# A minibinder for an Exiguobacterium helix-turn-helix protein

Our target is a sigma factor-like helix-turn-helix DNA-binding protein from an unclassified Exiguobacterium.

Target sequence: MSRLSTLITLDTQKAVKRLLNEIPKLRQMAGDGDIDATTLMLDINRVLVNAKLTERQRQVIDLRYVGGLTLADVGAALDVAPQVAHINEGRALNALVREFKRMTEDGDHSFVAHGKDVDA

Starting binder: SKFKKAALRLLDWQESGVKKAEDKKSDEVLGLIDKARKKVKAGSKKPFKLVEKVKKEAEKKGGKKYEENYIQ

Predicted structure:
């Protein structure tokens, strides 16, 4: 199975958000047997674990990008102000950006260029 | 509701990760997920507490193995 080894520049919160927003689609593709999607999901999971997010930071990412909630709704779900949810998302995204940068610099990745929106 | 839908999505993700782990404790964790799913569908007022409880019980039984498969 050939793998695209195109480096996706995930050095901003915006770029990381775009990738996280693709999680539901990538997960469906991986469940359907798409090897590139499976590989990318494994890399995303590794970043989420390696970034060592706090419990609250991880909850915000899960509710927003897996659960599909707005930040205001994430706040309601966690019984915190929307501003607290926003702050924790920012901190989580920063941690994810740092980990993506580290993996790229160390060559510790198996990222596969997604043939869709990311490459366009 | 949007909260019920979000909680069910999170439980589905936990279930997928547990099935992929194929651990000998997986059936027990799947049982916890099923119980939480039923309570969420029945209209629990705190569905995300149920999701959090399942996650913590799964981590206790399987450690980081289930957490690492959570997103998949």
């Amino acid at each position: 199975m050939s793998r695209l080894s195109t480096l996706i520049t995930l050095d901003t919160q915006k770029a990381v958000k775009r990738l996280l927003n693709e999680i539901p689609k990538l997960r469906q593709m991986a469940g359907d047997g798409d090897i590139d999607a499976t590989t990318l999901m494994l890399d995303i999971n590794r970043v989420l674990v390696n970034a060592k997010l706090t419990e609250r930071q991880r909850q915000v990412i899960d509710l927003r990008y897996v659960g599909g909630l707005t930040l205001a709704d994430v706040g309601a779900a966690l019984d915190v102000a929307p501003q607290v949810a926003h702050i924790n998302e920012g901190r989580a995204l920063n941690a994810l950006v740092r980990e993506f940068k580290r993996m790229t610099e160390d060559g510790d990745h198996s990222f596969v260029a997604h043939g869709k929106d990311v490459d366009a | 509701s949007k909260f019920k839908k979000a909680a069910l999505r999170l439980l589905d993700w936990q279930e997928s990760g547990v099935k992929k782990a194929e651990d000998k404790k997986s059936d027990e964790v799947l049982g916890l997920i099923d119980k939480a799913r039923k309570k969420v569908k029945a209209g629990s007022k705190k569905p995300f507490k149920l999701v959090e409880k399942v996650k913590k019980e799964a981590e206790k039984k399987g450690g980081k193995k289930y957490e690492e498969n959570y997103i998949q």

Every structure and binding effect we discuss is computed, and none is measured.

## The edge of helix 3 and the tail

The E52N mutant is thought to leave the binder about as able to bind the target. Glu52, on the binder's helix 3, hydrogen-bonds to target Gln59 but sits near the like-charged Glu55. Asparagine only grazes both, so losing the repulsion may offset losing the bond. The starting design remains the current lead.

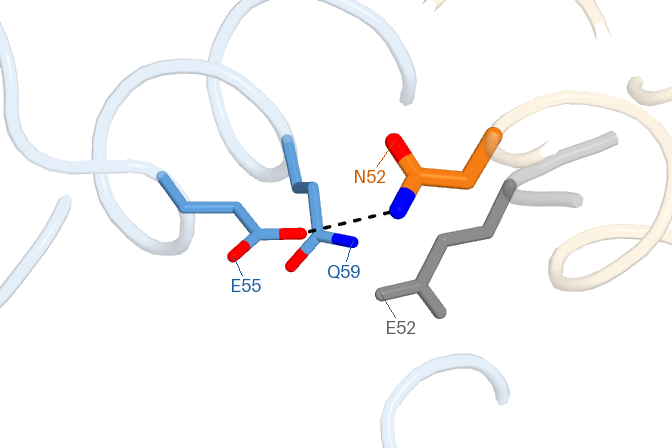
E52N beside target Glu55 and Gln59, with the old side chain gray, the new one orange and target residues blue. Here and below, any dashes link polar atoms that lie close in one sampled model; a bond that most other predictions lack is treated as absent in the text.

For E68D, the prediction is essentially unchanged binding. Glu68, in the binder's C-terminal tail, rests on target Val49 and makes a backbone hydrogen bond with Asn45. The shorter aspartate hardly reaches either, suggesting that these contacts contribute little. We keep Glu68.

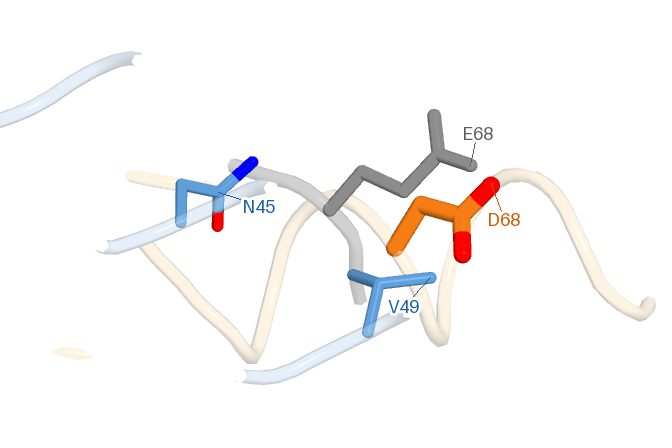
E68D with target Asn45 and Val49.

## The middle of helix 1

With L10F, predicted binding weakens sharply. The binder's Leu10 nestles against target Asp62, Leu63 and Val66, whereas the mutant cannot be placed reliably. Phenylalanine is also hydrophobic, so its bulk and rigid shape are the likely problem.

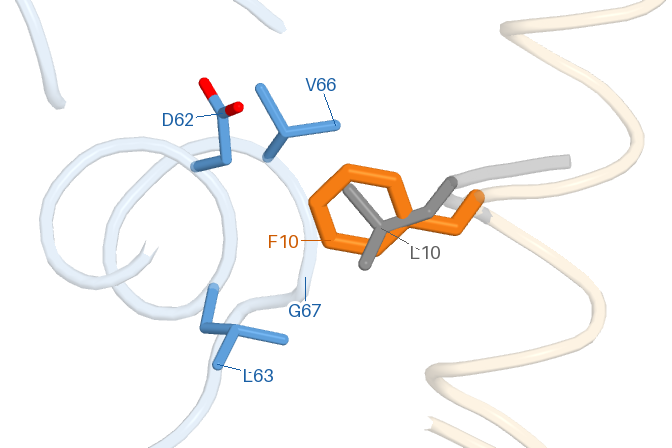
L10F with target Asp62, Leu63, Val66 and Gly67.

Once R9V/L10E/S16Q/Q72Y is made, the binder is expected to grip far more loosely than the current lead. Originally, Arg9 hydrogen-bonds to the target's Gly67 backbone, Ser16 bonds to its Arg27, and Gln72 touches its Leu42. No trustworthy complex emerges now. Putting glutamate at position 10, beside the target's acidic Asp62, is a plausible cause, though we cannot separate the changes.

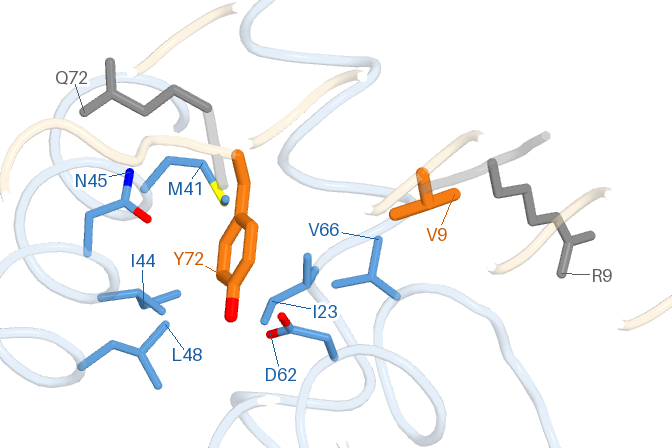
Q72Y and R9V, with target residues including Met41, Asn45, Asp62 and Val66.

## Around target Asp62 and Leu63

Mutant F48M/E68D shows diminished binding in the prediction. Phe48, on binder helix 3, lies against target Leu63 and Ala77; methionine keeps only Leu63. Asp68 now forms a salt bridge with target Arg58. Since E68D alone is neutral, losing the broad aromatic ring probably explains the decline.

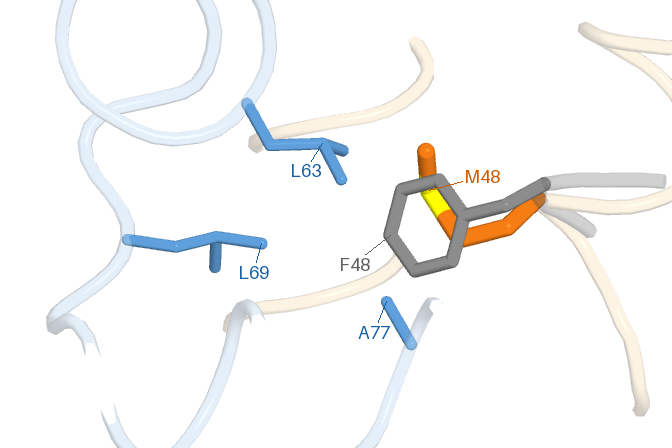
F48M with target Leu63, Leu69 and Ala77.

The W13R mutant is thought to leave the binder better able to bind. Trp13, on helix 1, covers target Ile23, Arg27 and Val66, and arginine trades that packing for a salt bridge with Asp62. Elsewhere, the binder's Phe3 gains target Ala77, while Phe48 shifts from Ala77 to Gln59 and Leu78. The benefit could come from charge pairing or from this resettling. W13R becomes the current lead.

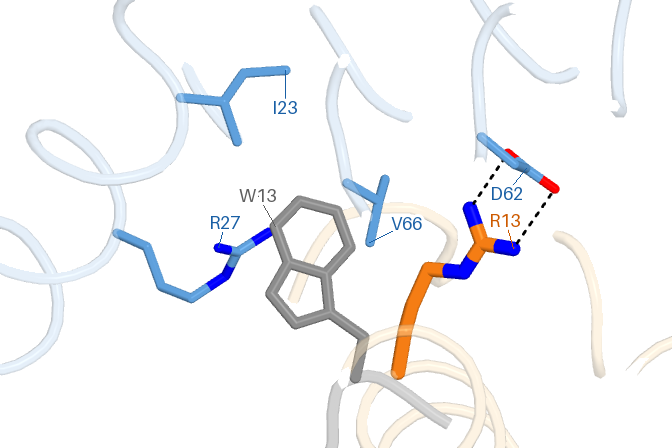
W13R with target Ile23, Arg27, Asp62 and Val66.

## Helix 1, helix 3 and the tail together

For A6Y/R9L/Y70N/I71A, the computed verdict is much weaker binding. In the current lead, the tail's Tyr70 lies against target Leu48, Arg58 and Asp62, and Ile71 fills a largely hydrophobic patch including Ile23, Met41 and Ile44. Neither smaller replacement holds a steady contact.

The binder also docks differently. Where Ala6 sat against target Gly67 and Leu69, Tyr6 reaches Gln59, Leu63, Ala77 and Leu78, and Leu9 merely brushes Ala77. Crowding on helix 1 and lost tail packing could both contribute.

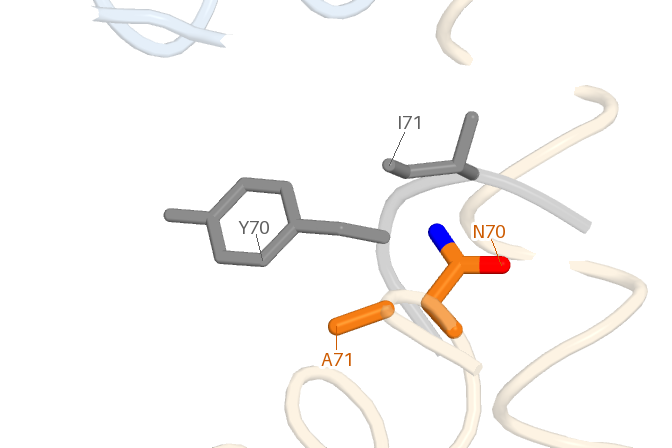
Y70N and I71A, with the earlier binder laid onto the mutant's pose and no target residue near enough to draw.

With K4Q/R13W/G17A/E52D, modelled binding weakens. Binder positions 4 and 17 make no lasting contact before or after. Trp13 returns to target Ile23, Arg27 and Val66 and adds Pro24, giving up the Asp62 salt bridge. Asp52 keeps the hydrogen bond to target Gln59 but loses a salt bridge that Glu52 makes with Arg58 in the current lead. The result fits a preference for Arg13, although the other changes may share responsibility.

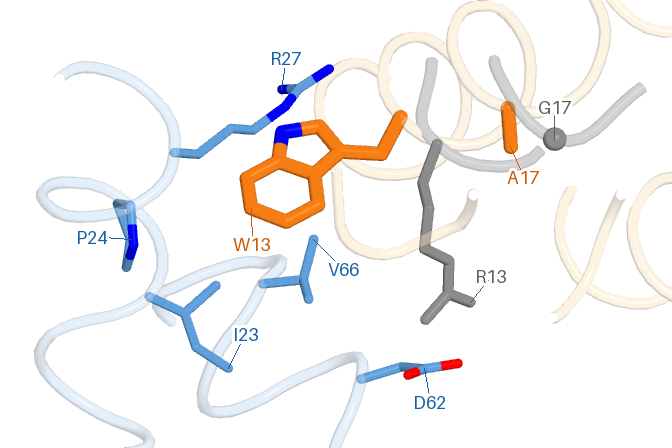
R13W and G17A with target Ile23, Pro24, Arg27, Asp62 and Val66.

Once F48R/E52D is made, we expect a far looser grip on the target, and the model finds no dependable placement. The binder's Phe48 had been lying on target Gln59, Leu63 and Leu78. A charged group probably suits those leucines poorly, and shortening Glu52 may again cost the link to target Arg58.

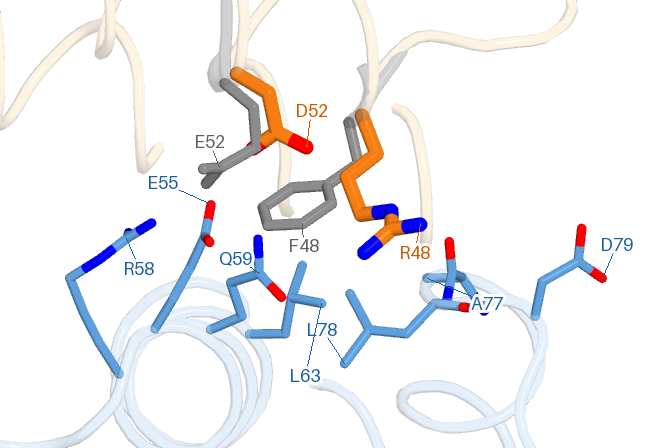
F48R and E52D laid onto the earlier design's pose, with target residues including Arg58, Gln59, Leu63 and Leu78.

Mutant R9L/E52P/E68F/I71L has greatly diminished predicted binding, with no credible docking to inspect. Leucine cannot make Arg9's hydrogen bond to the target's Gly67 backbone, and proline may distort binder helix 3. The tail changes also alter residues that meet target Asn45 and its hydrophobic neighbours. Any of these could matter.

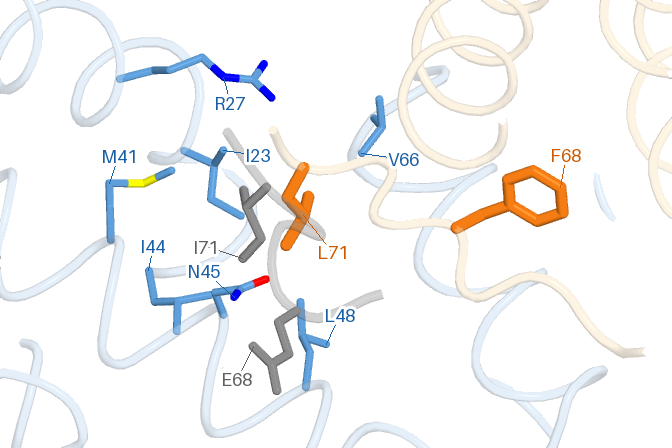
I71L and E68F, with target residues including Ile23, Met41, Asn45 and Leu48.

The A6V/L10I/E52M/E68A mutant is thought to leave the binder far less able to bind, and its position on the target is uncertain. The binder's Ala6 fits against target Gly67 and Leu69, and Leu10 against Asp62 and Val66. Valine and isoleucine branch close to the backbone, which may spoil that close fit. Met52 also gives up polar bonds to target Arg58 and Gln59, so the cause stays open.

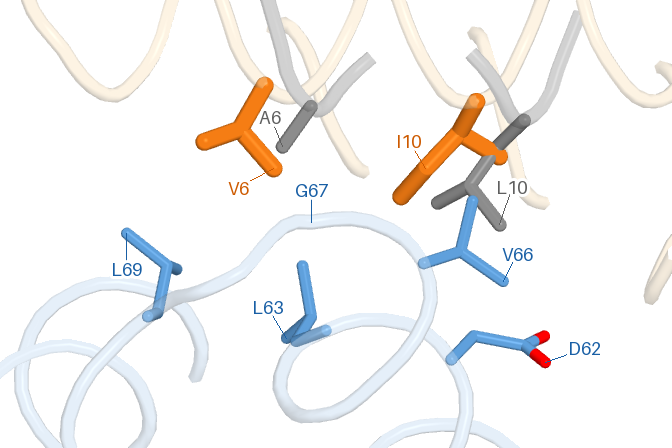
L10I and A6V with target Asp62, Leu63, Val66, Gly67 and Leu69.

For F3G/L10K/F48Y/E67Y, the forecast is much weaker binding, without a convincing complex. Glycine removes the binder ring that covers target Leu69, Asp73 and Ala77. Lysine brings charge to the Leu10 site, and Tyr48 adds a hydroxyl near target leucines. Binder Glu67 only skims target Val49, so disturbing the three packing sites seems the likelier explanation.

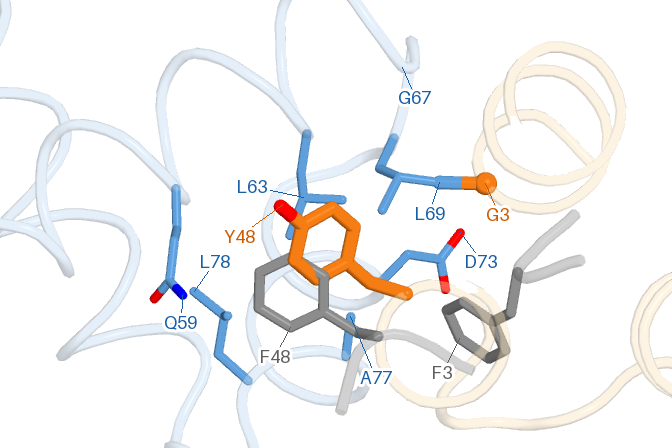
F48Y and F3G, with target residues including Leu63, Leu69, Ala77 and Leu78.

With F3I/R9K/N69L/Q72P, predicted binding improves. Binder Ile3 leaves target Leu69 and Asp73 to sit on Ala76 and Ala77, small nonpolar partners suited to an aliphatic side chain. Lys9 still touches target Gly67, without the hydrogen bond. In the tail, Pro72 keeps a backbone hydrogen bond with target Arg27 and adds packing on Leu48, while position 69 still only grazes Asn45.

Notice that binder Arg13 loses its salt bridge and lies against the like-charged target Arg27, so that bridge appears dispensable. We cannot credit any one change, and all four enter the current lead.

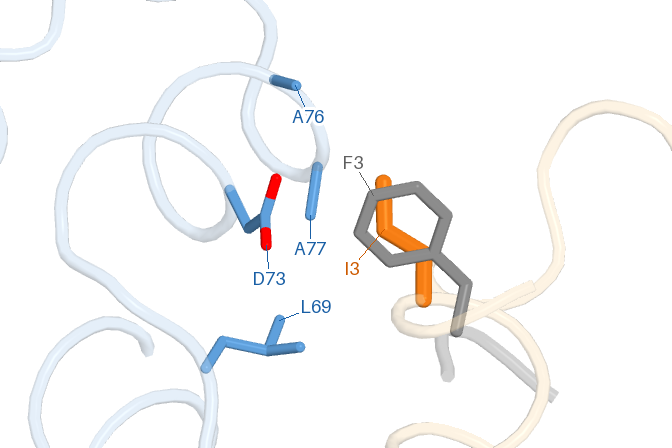
F3I with target Leu69, Asp73, Ala76 and Ala77.

Once E52N is made in this background, the binder should grip about as tightly as the current lead, according to the model. Asn52 keeps the hydrogen bond to target Gln59, shedding both the packing against it and the repulsion from Glu55. Binder Leu10 also regains target Leu63. The charge at position 52 again seems optional, and Glu52 stays.

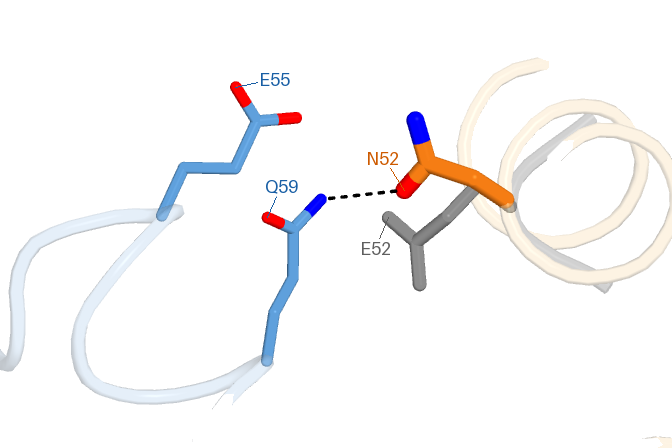
E52N with target Glu55 and Gln59.

Mutant R13P/E68A shows severely diminished binding in the calculation, which cannot settle on a complex. Binder Arg13 had been resting on target Arg27, and Glu68 on Val49. Proline lacks the backbone NH that a helix needs, so disruption of helix 1 is a reasonable suspect, though Ala68 is not tested alone.

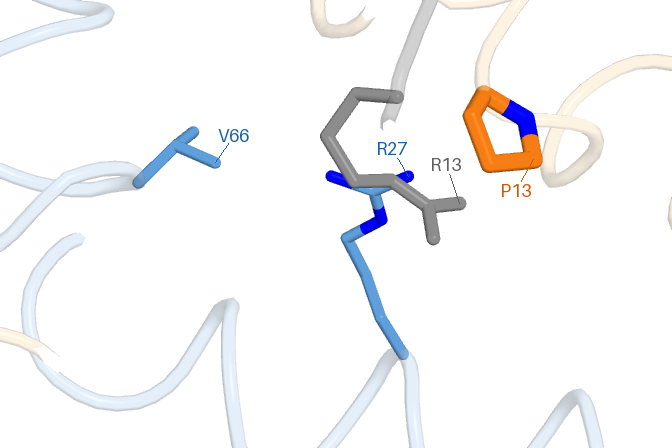
R13P with target Arg27 and Val66.

## The tail around target Asn45

The G17V/E67L mutant is thought to leave the binder better able to bind. Binder position 17 has no stable target contact as either residue. Glu67 hardly meets target Val49, whereas Leu67 makes a backbone hydrogen bond with Arg58. Binder Glu68 gains a hydrogen bond and packing with target Asn45, and binder Lys55 forms a salt bridge with Asp62. The gain may therefore be indirect, through a better-seated tail. Both changes join the current lead.

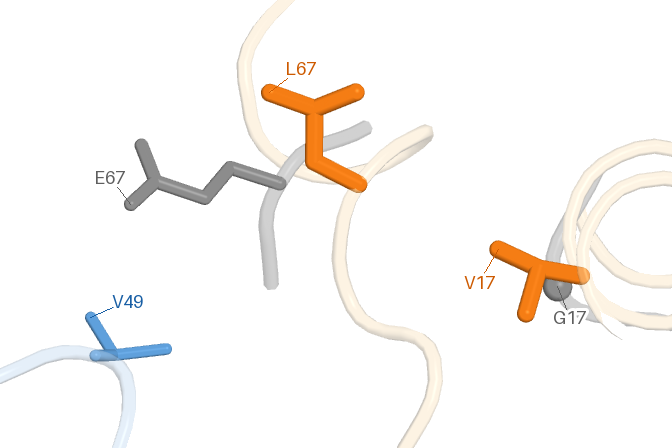
E67L and G17V, with target Val49.

For A6V/L67Y/Y70K/P72K, the prediction is much weaker binding. Binder Val6 keeps alanine's partners, but Tyr67 loses the bond to target Arg58. Tyr70 had been packing on target Ile23, Leu48 and Val66 and hydrogen-bonding to Asp62; Lys70 meets only Asn45. Lys72 abandons the target's Thr38, Met41 and Leu42, where proline now sits in the current lead. Lysines probably serve these largely nonpolar surfaces poorly, although the changes come as a group.

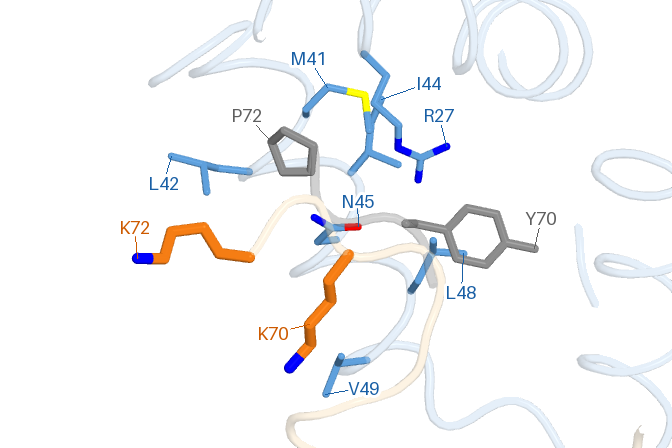
Y70K and P72K, with target residues including Met41, Leu42, Asn45 and Leu48.

## What this target wants

The best design overall carries F3I/R9K/W13R/G17V/E67L/N69L/Q72P. It has a confidently modelled interface and is predicted to bind far better than the start.

Final binder: SKIKKAALKLLDRQESVVKKAEDKKSDEVLGLIDKARKKVKAGSKKPFKLVEKVKKEAEKKGGKKYLELYIP

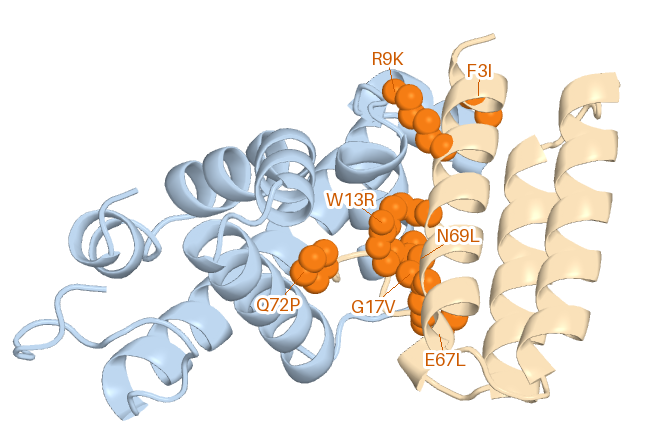
The whole final complex, with the target pale blue, the binder pale orange and side chains that differ from the start as orange spheres.

On binder helix 1, the predictions favor a hydrophobic residue at position 3 for target Ala76 and Ala77, a small alanine at 6 against Gly67 and Leu69, and leucine at 10 against Asp62 and Val66. Lysine or arginine serves at 9. Arginine is preferred to tryptophan at 13, even though its salt bridge does not persist.

On helix 3, they favor phenylalanine at 48, over target Gln59, Leu63 and Leu78. Position 52 accepts glutamate or asparagine beside target Gln59, while binder Lys55 pairs with Asp62.

In the tail, the favored design uses Tyr70 to combine hydrophobic packing with a hydrogen bond to target Asp62, Pro72 to cover Met41 and Leu42, and Glu68 and Ile71 to meet Asn45. Its Leu67 and Leu69 contribute backbone hydrogen bonds.

The predictions argue against extra bulk at binder position 10 and, more tentatively because these changes come in groups, against charge at 10 or 48, proline within the helices, and small or charged replacements at positions 70 to 72.